# Designing a minibinder against a peptidoglycan-binding protein

An isoleucine at the end of a proline-rich loop marks this site, with a helix before the loop and acidic residues just beyond it. The target is a peptidoglycan-binding domain-containing protein from Streptomycetaceae, and the binder has 80 residues. Every structure and outcome here is computed rather than measured.

Target sequence: MRTLFTGITRKAGIAVAAAGIATGIMAGTATASTSAGWIGPGQTNNSHGVWCVQAAINASPVPTPILDEDGRYGSKTEAGIKAFQKYYHLTTNGKADGIVGPKTGNKVWDLDDNSTYCYTYVPTTY

Starting binder: QSEEEEEMAKLQIGKIAHFIAKENGMKFKYGEEGSGIILESKEDFEIAVKLASEKYPDYSKEEIFEILAEENPELFEDLQ

Modelled complex:
Amino acid sequence: MRTLFTGITRKAGIAVAAAGIATGIMAGTATASTSAGWIGPGQTNNSHGVWCVQAAINASPVPTPILDEDGRYGSKTEAGIKAFQKYYHLTTNGKADGIVGPKTGNKVWDLDDNSTYCYTYVPTTY
Amino acid sequence: QSEEEEEMAKLQIGKIAHFIAKENGMKFKYGEEGSGIILESKEDFEIAVKLASEKYPDYSKEEIFEILAEENPELFEDLQ
Repeated sequence: MRTLFTGITRKAGIAVAAAGIATGIMAGTATASTSAGWIGPGQTNNSHGVWCVQAAINASPVPTPILDEDGRYGSKTEAGIKAFQKYYHLTTNGKADGIVGPKTGNKVWDLDDNSTYCYTYVPTTY
Repeated sequence: QSEEEEEMAKLQIGKIAHFIAKENGMKFKYGEEGSGIILESKEDFEIAVKLASEKYPDYSKEEIFEILAEENPELFEDLQ
């Protein structure tokens, strides 16, 4: 199943070689994703999480300029997140807030091909 | 088709090529302001066009070719 693994080919995701598929995703990764720091203005902006967001946006069909995958939260990354949220309808009252909480994080992690690495650093509901 | 739709297509295709280049270990440089990628070889360019058309069937192979070629003019100098 593809959406599982691309992060599958997997820069963050060389770890993808270790990833099981949805079943057993809890093995060895624990539940860190439900407690992972959020990404956005005023948020924790852990560099690994920001990298995962940048990589997911770059891998997506969302029409944005290519982001530097440097793990550094800046205005280009924020604009990319907002465009990503608009594209996937991850907005509130039609507005993209530029904040990766669990709702946006679910889609980010999906585009990271359910990477066990990114599960640690991207907030999700899983 | 509007100017906005054309710009969106250019951005989408540039990102698709970037992803494909990374996935396949192709050598490339970044375009200005994240506009796309500049591939090192014509062989890689043709592979990227093929794979992009398979991954995103909303764009024809010809549309993908034309847009990527704009970022890669040096690869086509020899066709005179």

Residues belong to the binder unless labelled as the target's. Each design modifies the running best, initially the starting binder.

## The first helix and the proline-rich loop

The first design combines G14->L, E23->A and Y30->H. G14 grazes target I66, Y30 packs against it, and E23 brushes target T9 and R10. In this variant, the predicted interaction is greatly weakened. No reliable pose emerges; crowding at position 14 or poorer packing at 30 could be responsible.

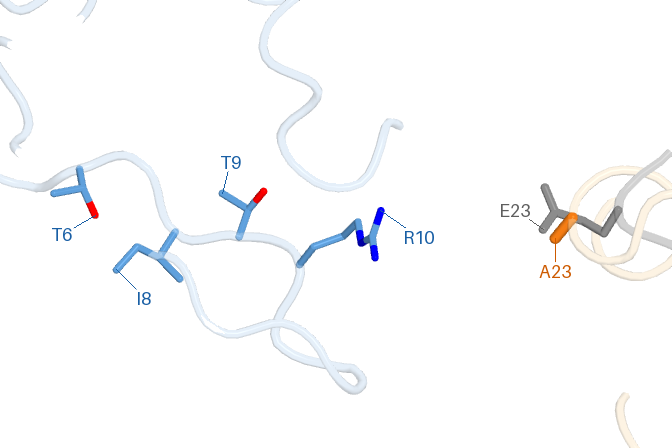
E23->A near target T9 and R10, with the old side chain gray, the new one orange and target residues blue. Here and below, any dashes link polar atoms that lie close in one sampled model; some don't hold up in repeat predictions, and the text doesn't count them.

Next come L11->R, E23->I and G36->S. L11 lies against target P63, T64 and P65, E23 brushes target T9 and R10, and G36 skims target I66. For predicted binding, the combination is very harmful. The binder cannot be confidently placed, perhaps because charged arginine suits nonpolar proline rings poorly.

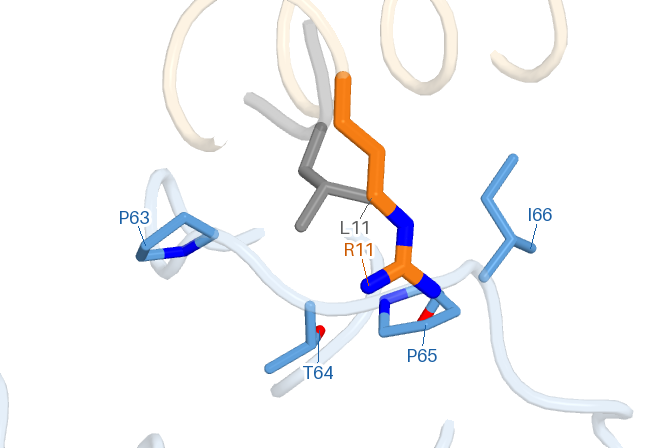
L11->R beside target P63, T64, P65 and I66.

M8->F, Q12->K and K15->R alter the same helix. M8 and Q12 rest on target P63, and Q12 hydrogen-bonds to the backbone of target P61. K15 bonds to the target's I57 and V62 backbone and to its S60 and T64. The prediction: a much worse binder, with no trustworthy pose. Arginine's broad tip may not fit where lysine's compact one does, though either companion could contribute.

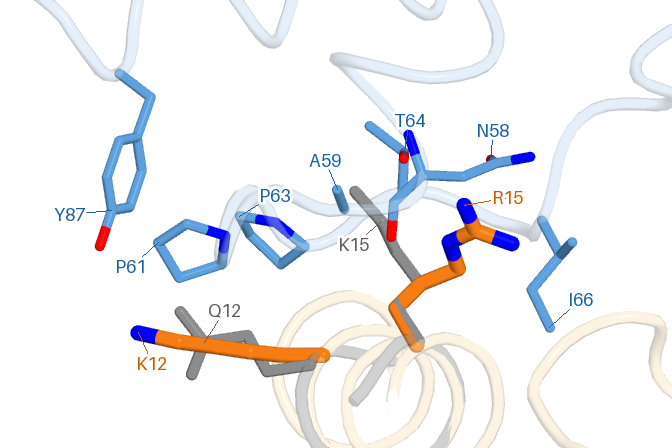
K15->R and Q12->K near target N58, P61, P63 and T64.

## The flanks of the loop

M8->A, F19->W and G34->N change residues that respectively touch target P63, touch target A59 and form a backbone-to-backbone hydrogen bond with target I66. Predicted binding goes up, and this becomes the running best. A8 and W19 keep their partners. N34 retains the backbone bond, adds packing and further hydrogen bonding with target I66, and bonds to target D68. The pose shifts and E33 loses its salt bridge to target K76. Asparagine's amide plausibly helps, but its effect is not isolated.

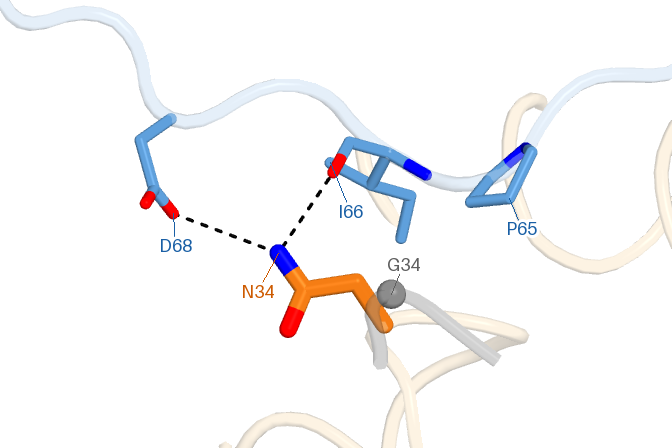
G34->N beside target P65, I66 and D68.

Q12->M, G14->T and K22->R follow. Q12 engages target P61 and P63, G14 grazes target I66, and K22 forms a salt bridge with target E69. The resulting binder is expected to grip far less firmly than the running best. Its placement is uncertain; methionine's inability to donate glutamine's hydrogen bond is one possible cause.

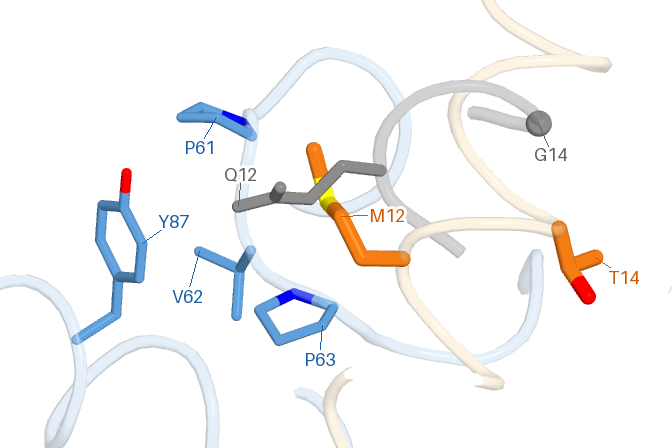
Q12->M and G14->T, with target P61, V62 and P63.

E7->L changes a residue with no steady target contact, while W19->Q changes one resting on target A59. In this variant, the modelled interaction is strengthened, and both substitutions carry forward. L7 also makes no steady contact, and Q19 still packs on target A59, so the contacts do not explain the gain.

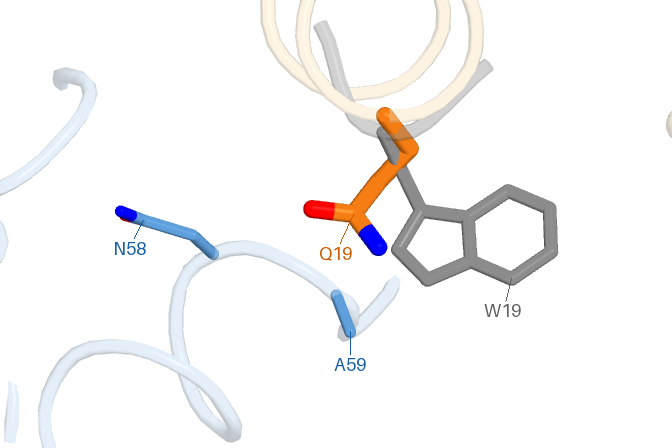
W19->Q beside target N58 and A59.

## The target's helix end and I66

K15->R is now paired with Y30->Q. K15 packs on target N58 and hydrogen-bonds to target I57, S60, V62 and T64, while Y30 covers target I66. For computed binding, the pair is severely harmful. No dependable pose remains. Arginine again may fit poorly, and glutamine offers the isoleucine less nonpolar surface than a ring does.

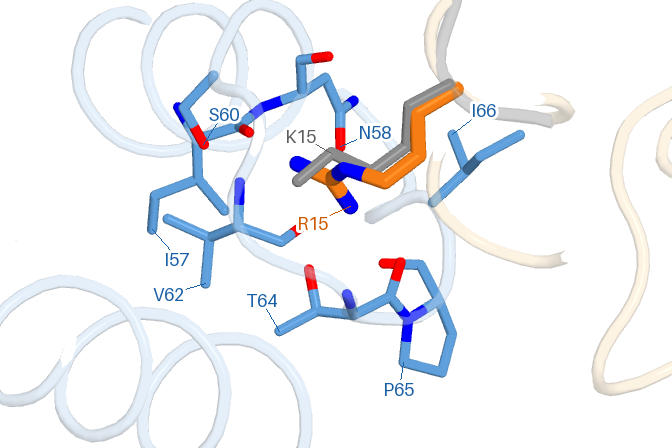
K15->R among target I57, S60, V62 and T64.

H18->Y replaces a ring lying against target N58 and I66, and I47->K changes a residue without steady target contact. The prediction: a better binder, which becomes the running best. In a shifted pose, Y18 keeps histidine's contacts and also packs against and hydrogen-bonds to target E69. K47 stays off the interface, so tyrosine's longer reach is the likelier explanation.

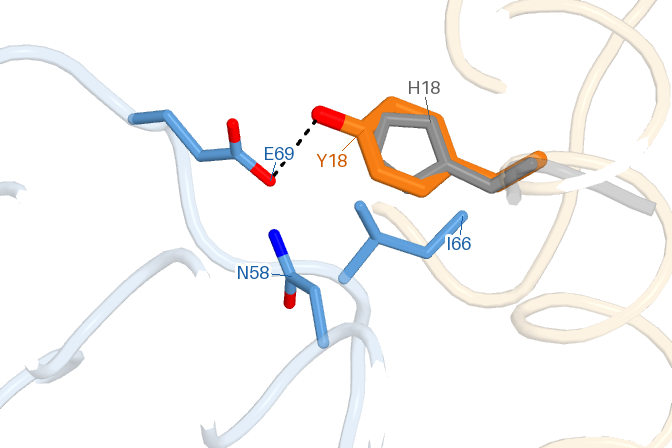
H18->Y beside target N58, I66 and E69.

## The binder's loops and neighboring helix face

The next design carries G14->L, S35->Y and Y59->F. G14 skims target I66; neither S35 nor Y59 touches the target steadily. Predicted binding goes down sharply. L14 still only skims, F59 makes no steady contact, and Y35 packs on target P65. The pose moves, and L11 loses target P65 while K15 loses a hydrogen bond to target S60. The added bulk may displace the helix.

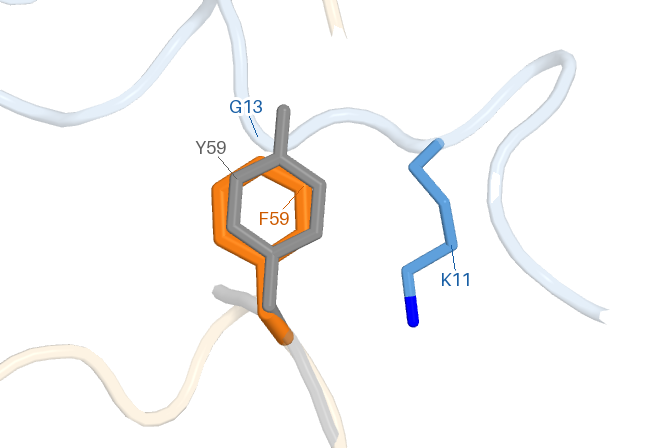
Y59->F, with target K11 and G13.

L11->N, Y18->G and E33->Y come together. L11 covers target P63 to P65, Y18 engages target N58, I66 and E69, and E33 brushes target P65. This binder is predicted to hold much less firmly than the running best. It finds no convincing pose, plausibly because substantial packing disappears and glycine also destabilizes helices.

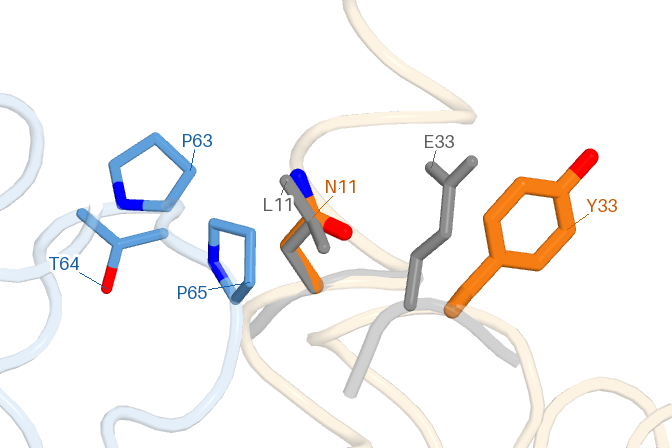
L11->N and E33->Y near target P63, T64 and P65.

S35->Y and D78->E both replace residues lacking steady target contact. In this variant, the computed interaction is greatly weakened. Y35 packs on target P65 and forms a backbone bond with target I66, while E78 stays uninvolved. As the pose shifts, K15 gains target I66 and Y30 gains target L67 and D68, but A8 and Q12 lose target P63 and Q12 loses target P61. The new contacts apparently cannot repay those losses.

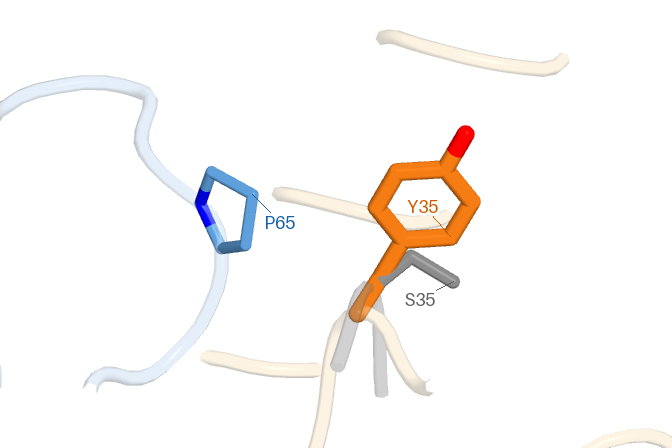
S35->Y beside target P65.

Y18->H, E33->N and N34->Q follow. Y18 touches target N58, I66 and E69, E33 grazes target P65, and N34 engages target I66 and D68. For predicted binding, the set is harmful. N33 and Q34 preserve their predecessors' contacts, but H18 no longer reaches target E69. With the pose shifted, L11 loses target P65 and Q19 loses a bond to the backbone of target N58. Shortening residue 18 may underlie the decline.

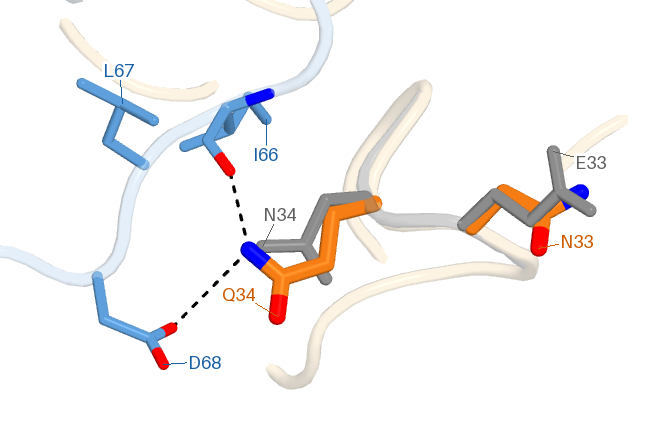
N34->Q and E33->N near target I66, L67 and D68.

## Contacts from target N58 to E69

G14->Q, Y18->R and Q19->L are clustered on the first helix. G14 grazes target I66, Y18 spans target N58, I66 and E69, and Q19 packs on target A59 while bonding to the backbone of target N58. The prediction: a far worse binder, lacking a credible pose. Arginine could in principle pair with glutamate, but added bulk at 14, the lost ring or the lost amide may outweigh that.

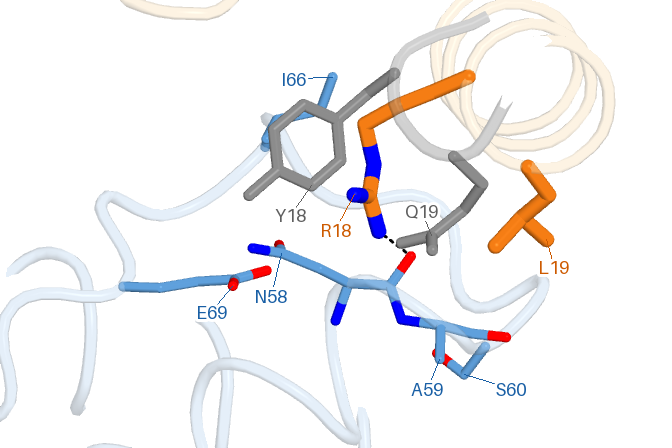
Y18->R and Q19->L near target N58, A59, I66 and E69.

S35->Y is combined with Y56->L; neither original residue steadily contacts the target in the running best. Modelled binding falls steeply. Y35 packs on target P65 and L56 makes no steady contact. The pose shifts, and Q19 gains a bond to the backbone of target A59, but A8 and Q12 again leave target P63 and Q12 loses target P61. The repetition suggests that Y35 levers the helix away.

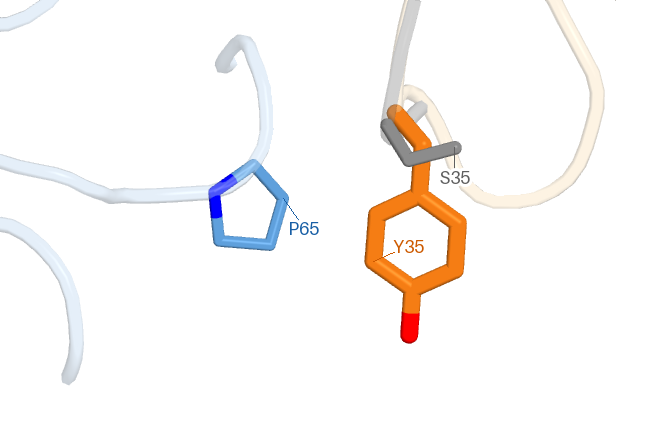
S35->Y next to target P65.

K15->L, Y18->M and G36->V replace the lysine bonded to target I57, S60, V62 and T64, the tyrosine reaching target E69, and a glycine skimming target I66. The expected grip is far weaker than that of the running best. No reliable placement results. Leucine and methionine cannot donate the side-chain hydrogen bonds they replace, which probably contributes.

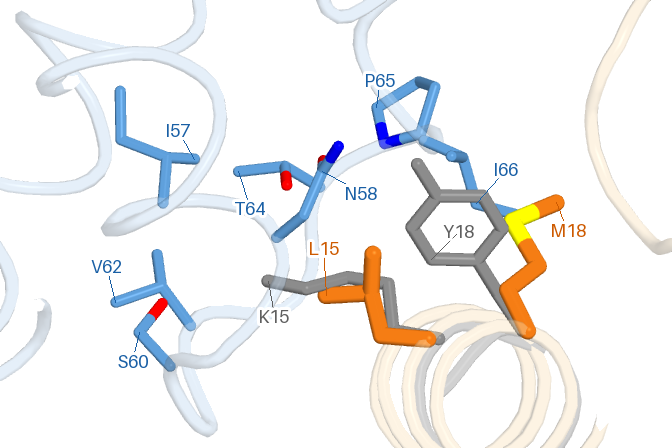
K15->L and Y18->M near target I57, S60, T64 and I66.

Y18->H, Q19->F and K47->I restore starting residues. Y18 contacts target N58, I66 and E69, Q19 contacts target N58 and A59, and K47 has no steady partner. In this variant, the predicted interaction is weakened. H18 loses target E69, and F19 packs on target L4 and A59 without the bond to target N58. I47 stays uninvolved, while a shifted pose brings Y56 onto target P61. Extra packing seems not to replace the lost hydrogen bonds.

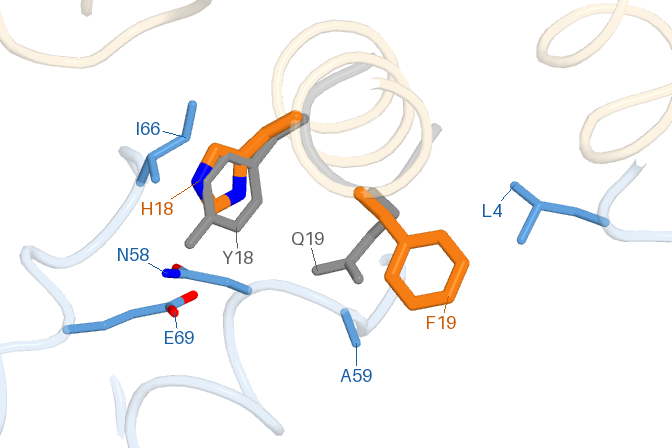
Y18->H and Q19->F near target L4, N58, A59 and E69.

## The whole interface

The overall best carries E7->L, M8->A, H18->Y, F19->Q, G34->N and I47->K. It is predicted to bind far better than the starting binder, with a confidently modelled interface.

Final binder: QSEEEELAAKLQIGKIAYQIAKENGMKFKYGEENSGIILESKEDFEKAVKLASEKYPDYSKEEIFEILAEENPELFEDLQ

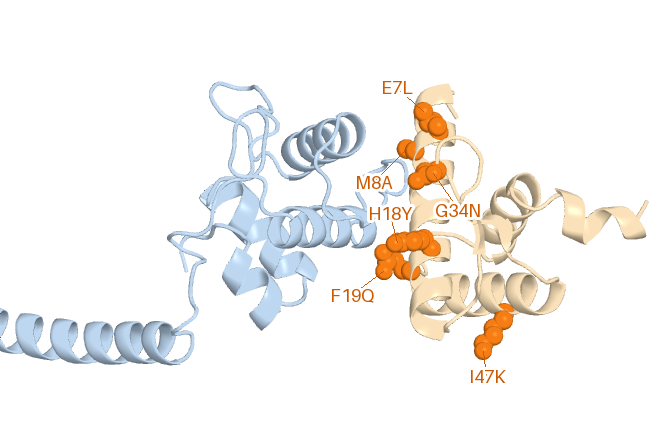
The final complex, with the target pale blue, the binder pale orange and side chains that differ from the start as orange spheres.

Because substitutions came in groups, preferences at individual positions are inferences. The predictions favor a helix laid along the target's proline-rich loop, with nonpolar L11 against target P63 to P65, small A8 sufficing beside target P63, and the Q12 amide bonding to the backbone of target P61. Lysine at 15 supplies a compact donor for the oxygens of target I57, S60, V62 and T64.

Further along, they favor tyrosine at 18 and lysine at 22 facing target E69, glutamine at 19 by target N58 and A59, an aromatic Y30 on target I66, and an amide at 34 bridging target I66 and D68.

They disfavor designs that enlarge G14 or G36, put tyrosine at 35, make position 11 polar or replace K15. On this target, a new contact appears worthwhile only if the helix stays seated on the loop.